# Fitting a helical minibinder to S-adenosylmethionine decarboxylase proenzyme

This site on S-adenosylmethionine decarboxylase proenzyme consists mostly of β-strands, where hydrophobic side chains lie among histidines, serines and charged groups. The chemical problem is to cover the greasy patches without leaving buried polar groups short of partners.

Target sequence: MGIHVIAELLGVDPRKISRVEIIRPILNRVISKSGLNCISSHYHQFEEYGVSAVYLLSESHLSVHTWPEYGYIALDIFTCGPDESALKAFRLLIEEFRPKIVKKKIIRRVPYAKGGCTDLEDSFGIEEVHLGAA

Starting binder, 85 residues: GEDDEEVTEEDVIREYYEVLDMLHELAEKAGKSREEVVEFMFAKMPFFPELARALLEGDMSQEELRRFRRRLRAIKAEIRRRARR

Predicted complex (target, then binder):
Amino acid sequence: MGIHVIAELLGVDPRKISRVEIIRPILNRVISKSGLNCISSHYHQFEEYGVSAVYLLSESHLSVHTWPEYGYIALDIFTCGPDESALKAFRLLIEEFRPKIVKKKIIRRVPYAKGGCTDLEDSFGIEEVHLGAA
Amino acid sequence: GEDDEEVTEEDVIREYYEVLDMLHELAEKAGKSREEVVEFMFAKMPFFPELARALLEGDMSQEELRRFRRRLRAIKAEIRRRARR
């Protein structure tokens, strides 16, 4: 059994998400601290700014796509491992990127059947306003 | 199945998970070429943010659902082709 975290982070500092050399150490730290096992990763630098990153994890993946011009990140974390690792990774991403608004959906993996349901552990779209200390 | 059949969000999610499972299998077989597998995922990357947004909104039209399923099936076909190399 596993979970899928799908999220949009809004109000992110564009400087943190414009260039591979800036976002890569942030993402690597998140992966390391969350206990996820990375098999390989790849980054694509869009011409002026913006990054797509994909991490192939043991039995899972993490992807991050940035639009610095909007202060925006689209991400998903899919794991077949312990739910806590994916949720910890998500929490760490929020801590690192300090978005003003978080929208998320958490889906639990269930057997495929037309009569069966995806068991959605509803976290409502969480609006977090991360006010700067000043 | 049939292209005129109704497609559910669950169908799209399941096919997305199939893509991920197939990529993991390809990466394990590829050994030293695991970065090529991730680069292949990147060649399809404009699709994944679009899918994530649609899943967060939850009200995909039949046109969107069929489009996502078609794209996922094309990705699976390409993975199968690469696995035969």

All structures and effects on binding here are computed, not measured. Substitutions are always in the binder, and each variant is compared with the parent sequence, the best design so far.

## Variant 1

The substitutions are Y to E at position 16 (helix 1) and E to T at position 39 (helix 2). The starting binder has no reliable placement, so its contacts are unknown. Given these changes, the variant is expected to fall short of the parent sequence in binding. It too lacks a dependable pose, leaving the loss unexplained.

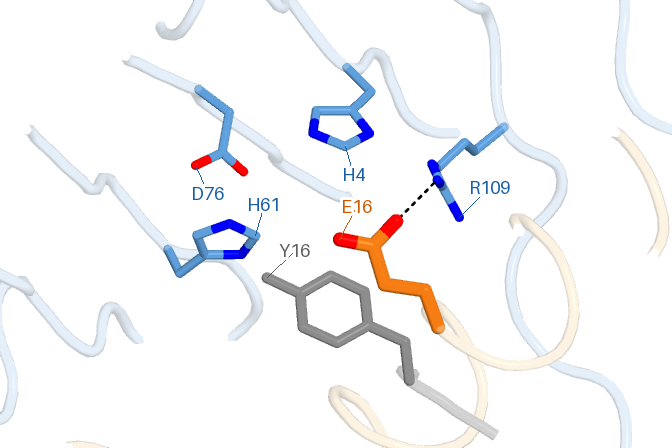
Y to E at position 16 with target H4, H61, D76 and R109 (old side chain gray, new orange, target blue). Only one of the repeated predictions is pictured each time, with dashes for its possible hydrogen bonds; the text goes by what most predictions agree on, which may be fewer bonds.

## Variant 2

Helix 2 takes E to Q at position 39 and F to Y at position 42. What the pair does, in the prediction, is leave binding about as it was. Binder Q39 meets target H42, and binder Y42 meets target H42, H44 and S52, but neither substitution is kept.

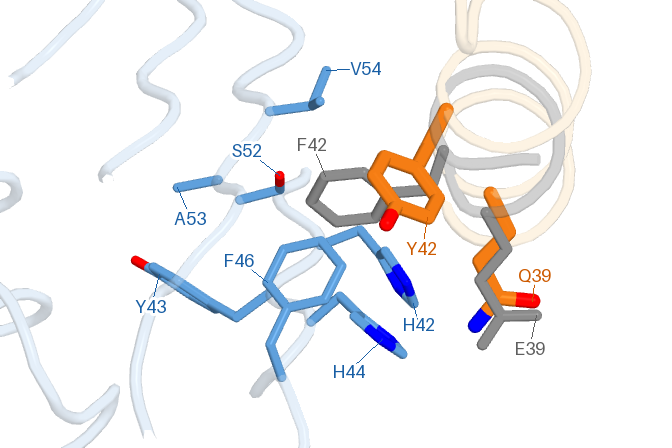
F to Y at position 42 and E to Q at position 39, with target H42, H44 and S52.

## Variant 3

This variant has H to F at position 24 (helix 1) and E to D at position 35 (helix 2). Applied to this binder, they are predicted to be detrimental to binding. No trustworthy pose emerges to suggest why.

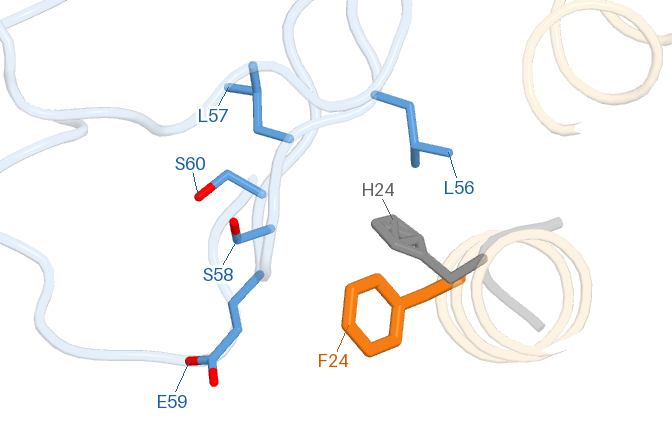
H to F at position 24, with target L56 through S60.

## Variant 4

Y to F at position 16 joins H to A at position 24 and L to V at position 56 (helix 2). For this variant, the computed affinity declines. Each side chain shrinks, but placement remains too uncertain to identify a lost contact.

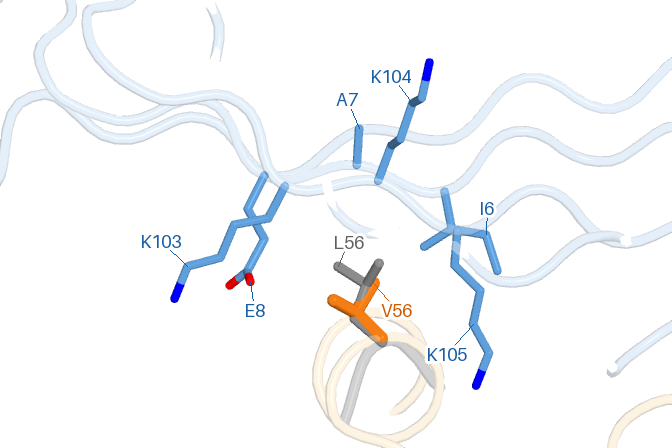
L to V at position 56, with target I6, E8 and K105.

## Variant 5

Y to Q at position 17 (helix 1) and A to N at position 52 (helix 2) introduce amides. Against the parent sequence, predicted binding is far stronger, and both are carried forward.

The binder now settles into a defined pose. Its Q17 rests against target F78 and R109 and hydrogen-bonds to the backbone of target V110, while its N52 touches target I6. Amides plausibly suit this mixed surface by offering hydrogen bonds without charge, though neither substitution can be credited alone.

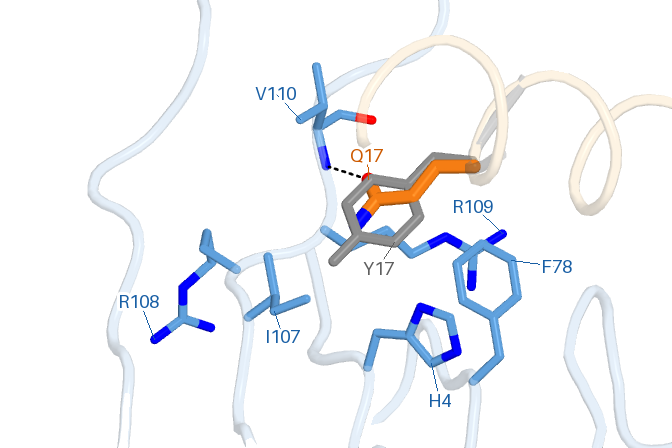
Y to Q at position 17, binders superimposed, with target F78, R109 and V110.

## Variant 6

Helix 1 takes R to N at position 14 and E to V at position 25. The arginine has no persistent target contact, and the glutamate only grazes target Y112. The variant's predicted affinity sinks far below that of the parent sequence.

Neither new residue engages the target, and contacts explain little. Both favor helices less than the residues they replace, which may matter.

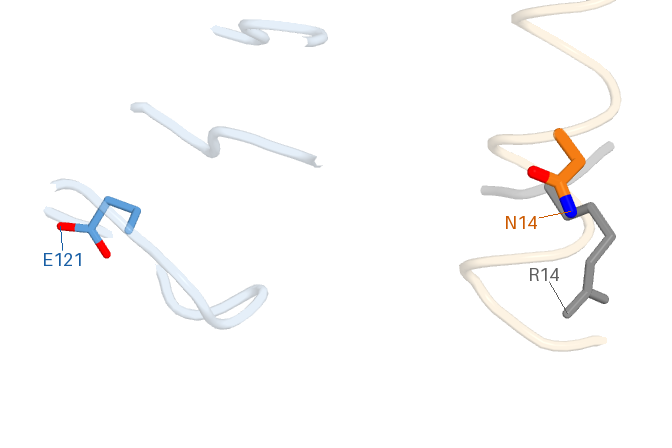
R to N at position 14, with target E121.

## Variant 7

The substitutions are I to V at position 13, L to F at position 20 and P to V at position 49. On the target, the isoleucine touches I107, the leucine H61 and F78, and the proline H65 and W67. Given these changes, the variant is expected to surpass the parent sequence in binding, and it becomes the new parent.

Binder V13 and F20 keep the same partners, and V49 retains target H65. Binder V37 gains target L56, and binder V38 gains target S40 and S41. Phenylalanine may suit its aromatic neighbors, and removing proline may seat helix 2 better, but the effects are not separated.

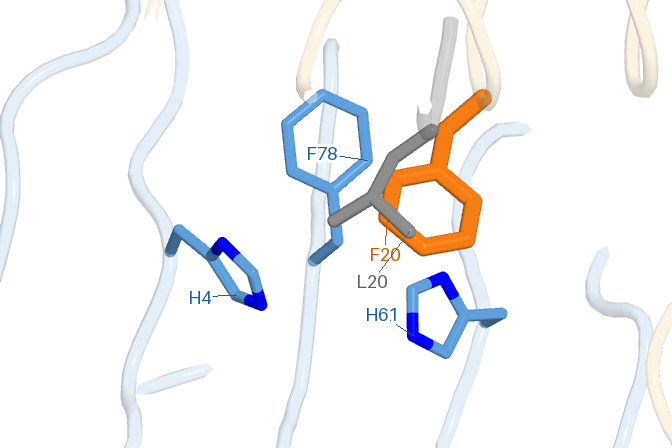
L to F at position 20, with target H4, H61 and F78.

## Variant 8

E to F at position 18 accompanies M to A at position 41 and F to L at position 42. On the target, the glutamate touches Y112, the methionine V54 and H61, and the phenylalanine H42, H44, S52 and V54. What the combination does is reduce modelled binding.

Binder F18 and L42 stay engaged, but A41 loses target H61 and scarcely reaches target V54. A gap left by methionine is a plausible cause.

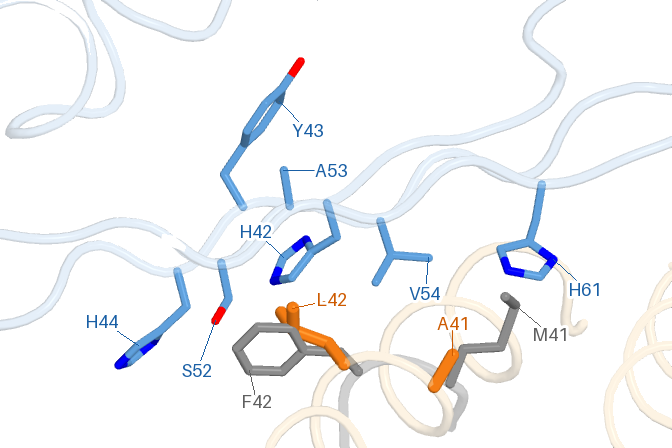
F to L at position 42 and M to A at position 41, with target H42, V54 and H61.

## Variant 9

Helix 1 takes H to A at position 24 and K to R at position 29. The histidine lies against target S58 and E59, hydrogen-bonding to the S58 backbone; the lysine has no lasting partner. Applied here, the pair is predicted to be roughly neutral for binding, and is not kept.

The hydrogen bond disappears and binder R29 nears the like-charged target K114. New packing in a shifted pose, including binder M22 against target Y112, may compensate.

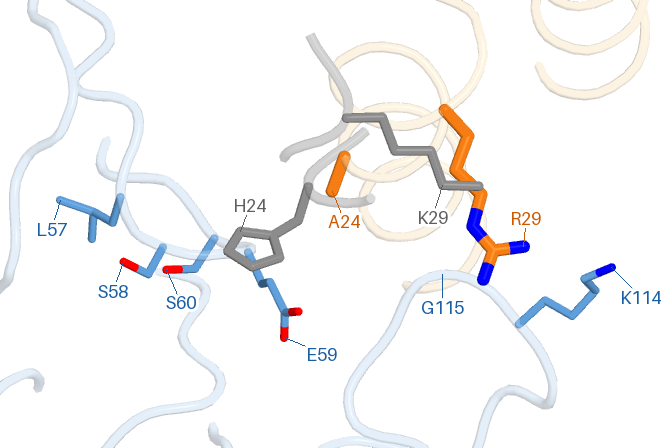
H to A at position 24 and K to R at position 29, with target S58, E59 and K114.

## Variant 10

The substitutions are D to F at position 21, E to K at position 39 and L to Y at position 56. On the target, the aspartate forms a salt bridge with R109, the glutamate brushes H42, and the leucine nestles among I6, A7, E8, K104 and K105. For this variant, the computed affinity declines steeply.

The pose moves, with binder F21 against target F78 and C80 and binder K39 unengaged. Binder Y56 touches only target K103, suggesting that tyrosine does not fit the leucine's niche.

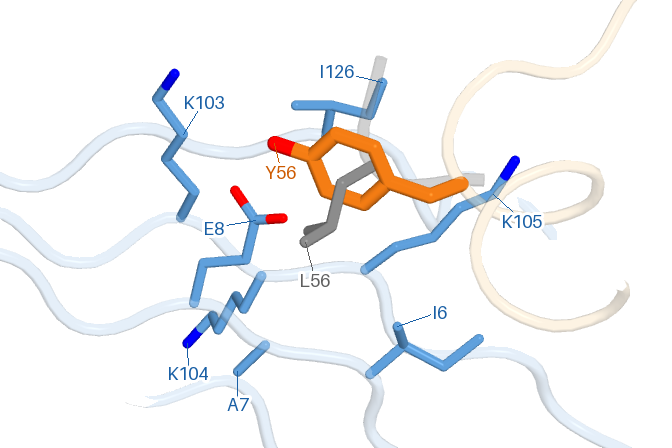
L to Y at position 56, with target I6, E8, K103 and K105.

## Variant 11

D to W at position 21 joins F to L at position 42 and N to W at position 52. On the target, the aspartate pairs with R109, the phenylalanine covers the H42 patch, and the asparagine touches I6 and hydrogen-bonds to D76. Against the parent sequence, predicted binding is about equivalent, so the parent stays.

Binder W21 spreads over target F78, C80, R109 and Y112, and binder W52 over target I6, S63 and A74 through D76. Binder L42 covers much the same patch as before. Broader packing may offset the lost polar bonds.

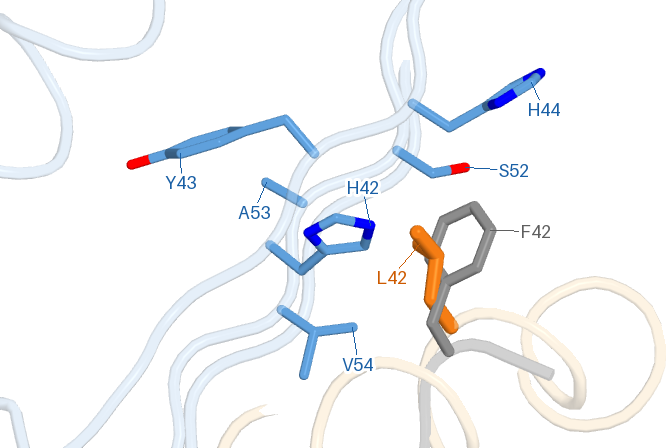
F to L at position 42, with target H42, Y43, H44 and V54.

## Variant 12

This variant has V to L at position 13, R to K at position 34 and E to A at position 63. The valine touches target I107 and the arginine target I39, while the glutamate, in helix 3, has no regular partner. The variant's predicted affinity sinks below that of the parent sequence.

Those partners persist, but binder M45 loses target S63 and binder N52 loses its hydrogen bond to target D76. Subtle repacking may be responsible.

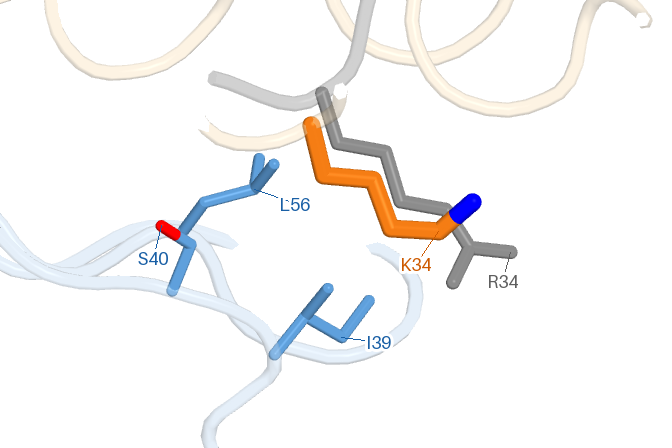
R to K at position 34, with target I39, S40 and L56.

## Variant 13

Helix 1 takes E to P at position 10, which has no stable contact, and Y to R at position 16, which rests on target H4. Given this pair, the variant is expected to fall short of the parent sequence in binding.

Binder R16 gains a hydrogen bond to target H4 and a salt bridge with target D76, yet binder Q17 loses target R109 and V110. That loss, or proline straining the helix, may outweigh the new bonds.

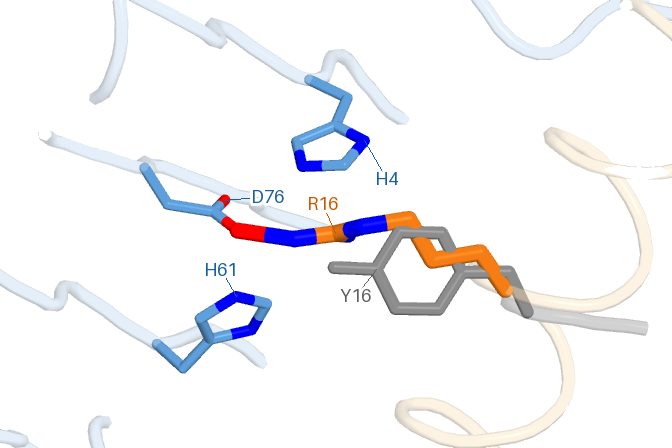
Y to R at position 16, with target H4, H61 and D76.

## Variant 14

The substitutions are D to Y at position 21, V to H at position 38 and L to W at position 56. On the target, the aspartate pairs with R109, the valine covers S40 through H42, V54 and L56, and the leucine fills the niche beside I6. What these changes do is sharply reduce modelled binding.

No reliable pose remains. Crowding at the closely packed positions 38 and 56 is a reasonable guess, since position 21 accepts a large ring in variant 11.

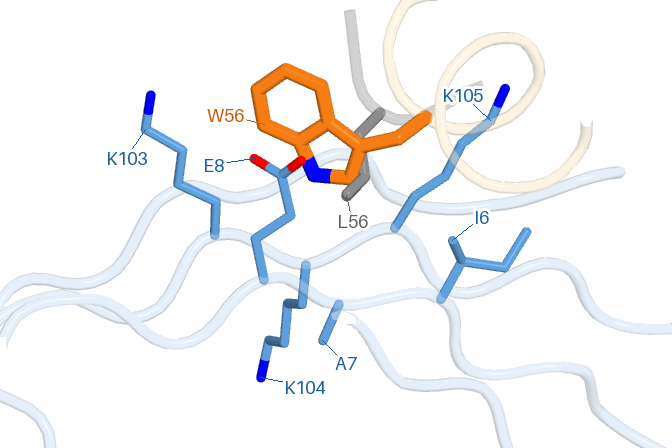
L to W at position 56, with target I6, E8 and K105.

## Variant 15

Y to A at position 16 accompanies L to Y at position 55 and L to Q at position 56. The original tyrosine touches target H4, both leucines touch target I6, and the backbone at position 55 hydrogen-bonds to target K105. Applied together, the changes are predicted to be highly detrimental to binding.

The binder can no longer be placed with confidence, perhaps because hydrophobic packing is disturbed on both helices.

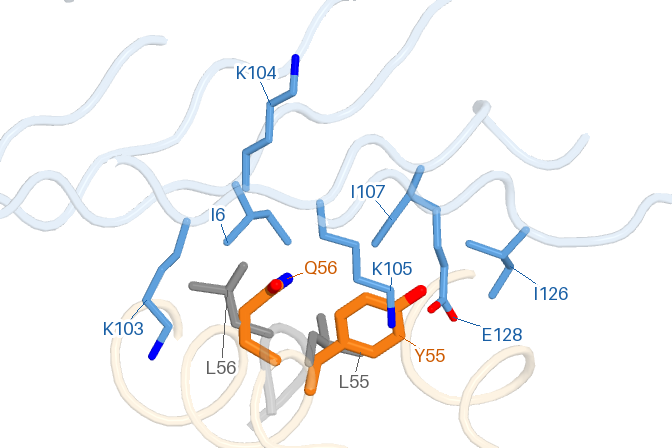
L to Q at position 56 and L to Y at position 55, overlaid on the parent's pose, with target I6, K105 and I107.

## Variant 16

V to L at position 13 is paired with R to F at position 53. The valine touches target I107; the arginine forms a salt bridge with target E8 and a hydrogen bond to target Y72. For this variant, the computed affinity declines.

Binder F53 lies against target E8 and A74, probably covering a charge it cannot satisfy. Binder L13 still touches target I107 but may share the blame.

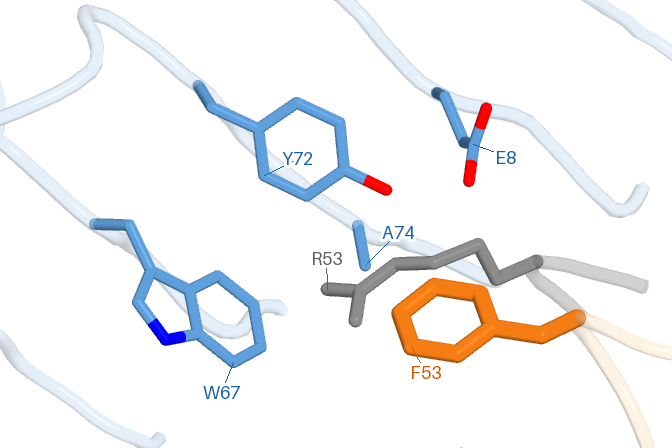
R to F at position 53, with target E8, Y72 and A74.

## What the target wants

Variant 7, which includes the substitutions of variant 5, is the best design, with a confidently modelled interface and far stronger predicted binding than the start.

Final sequence: GEDDEEVTEEDVVREYQEVFDMLHELAEKAGKSREEVVEFMFAKMPFFVELNRALLEGDMSQEELRRFRRRLRAIKAEIRRRARR

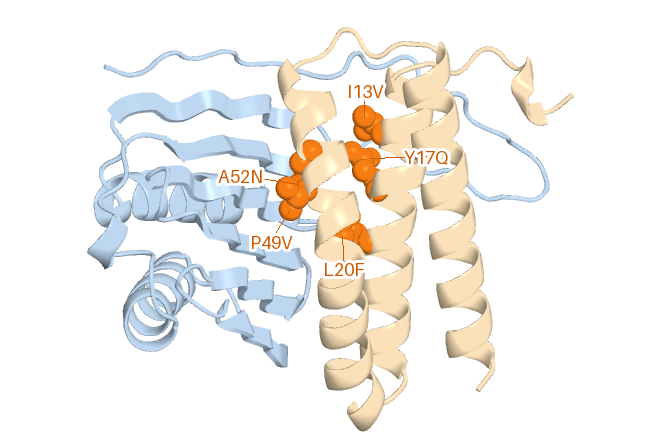
The final complex, with the target pale blue, the binder pale orange and substituted side chains as orange spheres.

The predictions favor amides at binder positions 17 and 52, hydrogen-bonded to the target's V110 backbone and D76, together with valines at 13 and 49 and phenylalanine at 20. They also favor keeping helix 2's hydrophobic face: V38, M41 and F42 around target V54, and L55 and L56 against target I6. Binder Y16 and R53 appear worth retaining, opposite target H4 and E8 respectively. Positions 21, 24, 42 and 52 tolerate alternatives in some combinations.

The predictions disfavor every variant that replaces binder Y16 or L56, and those with leucine at 13, alanine at 41, or asparagine at 14 with valine at 25. Because substitutions always come in groups, each preference for a single position remains an inference.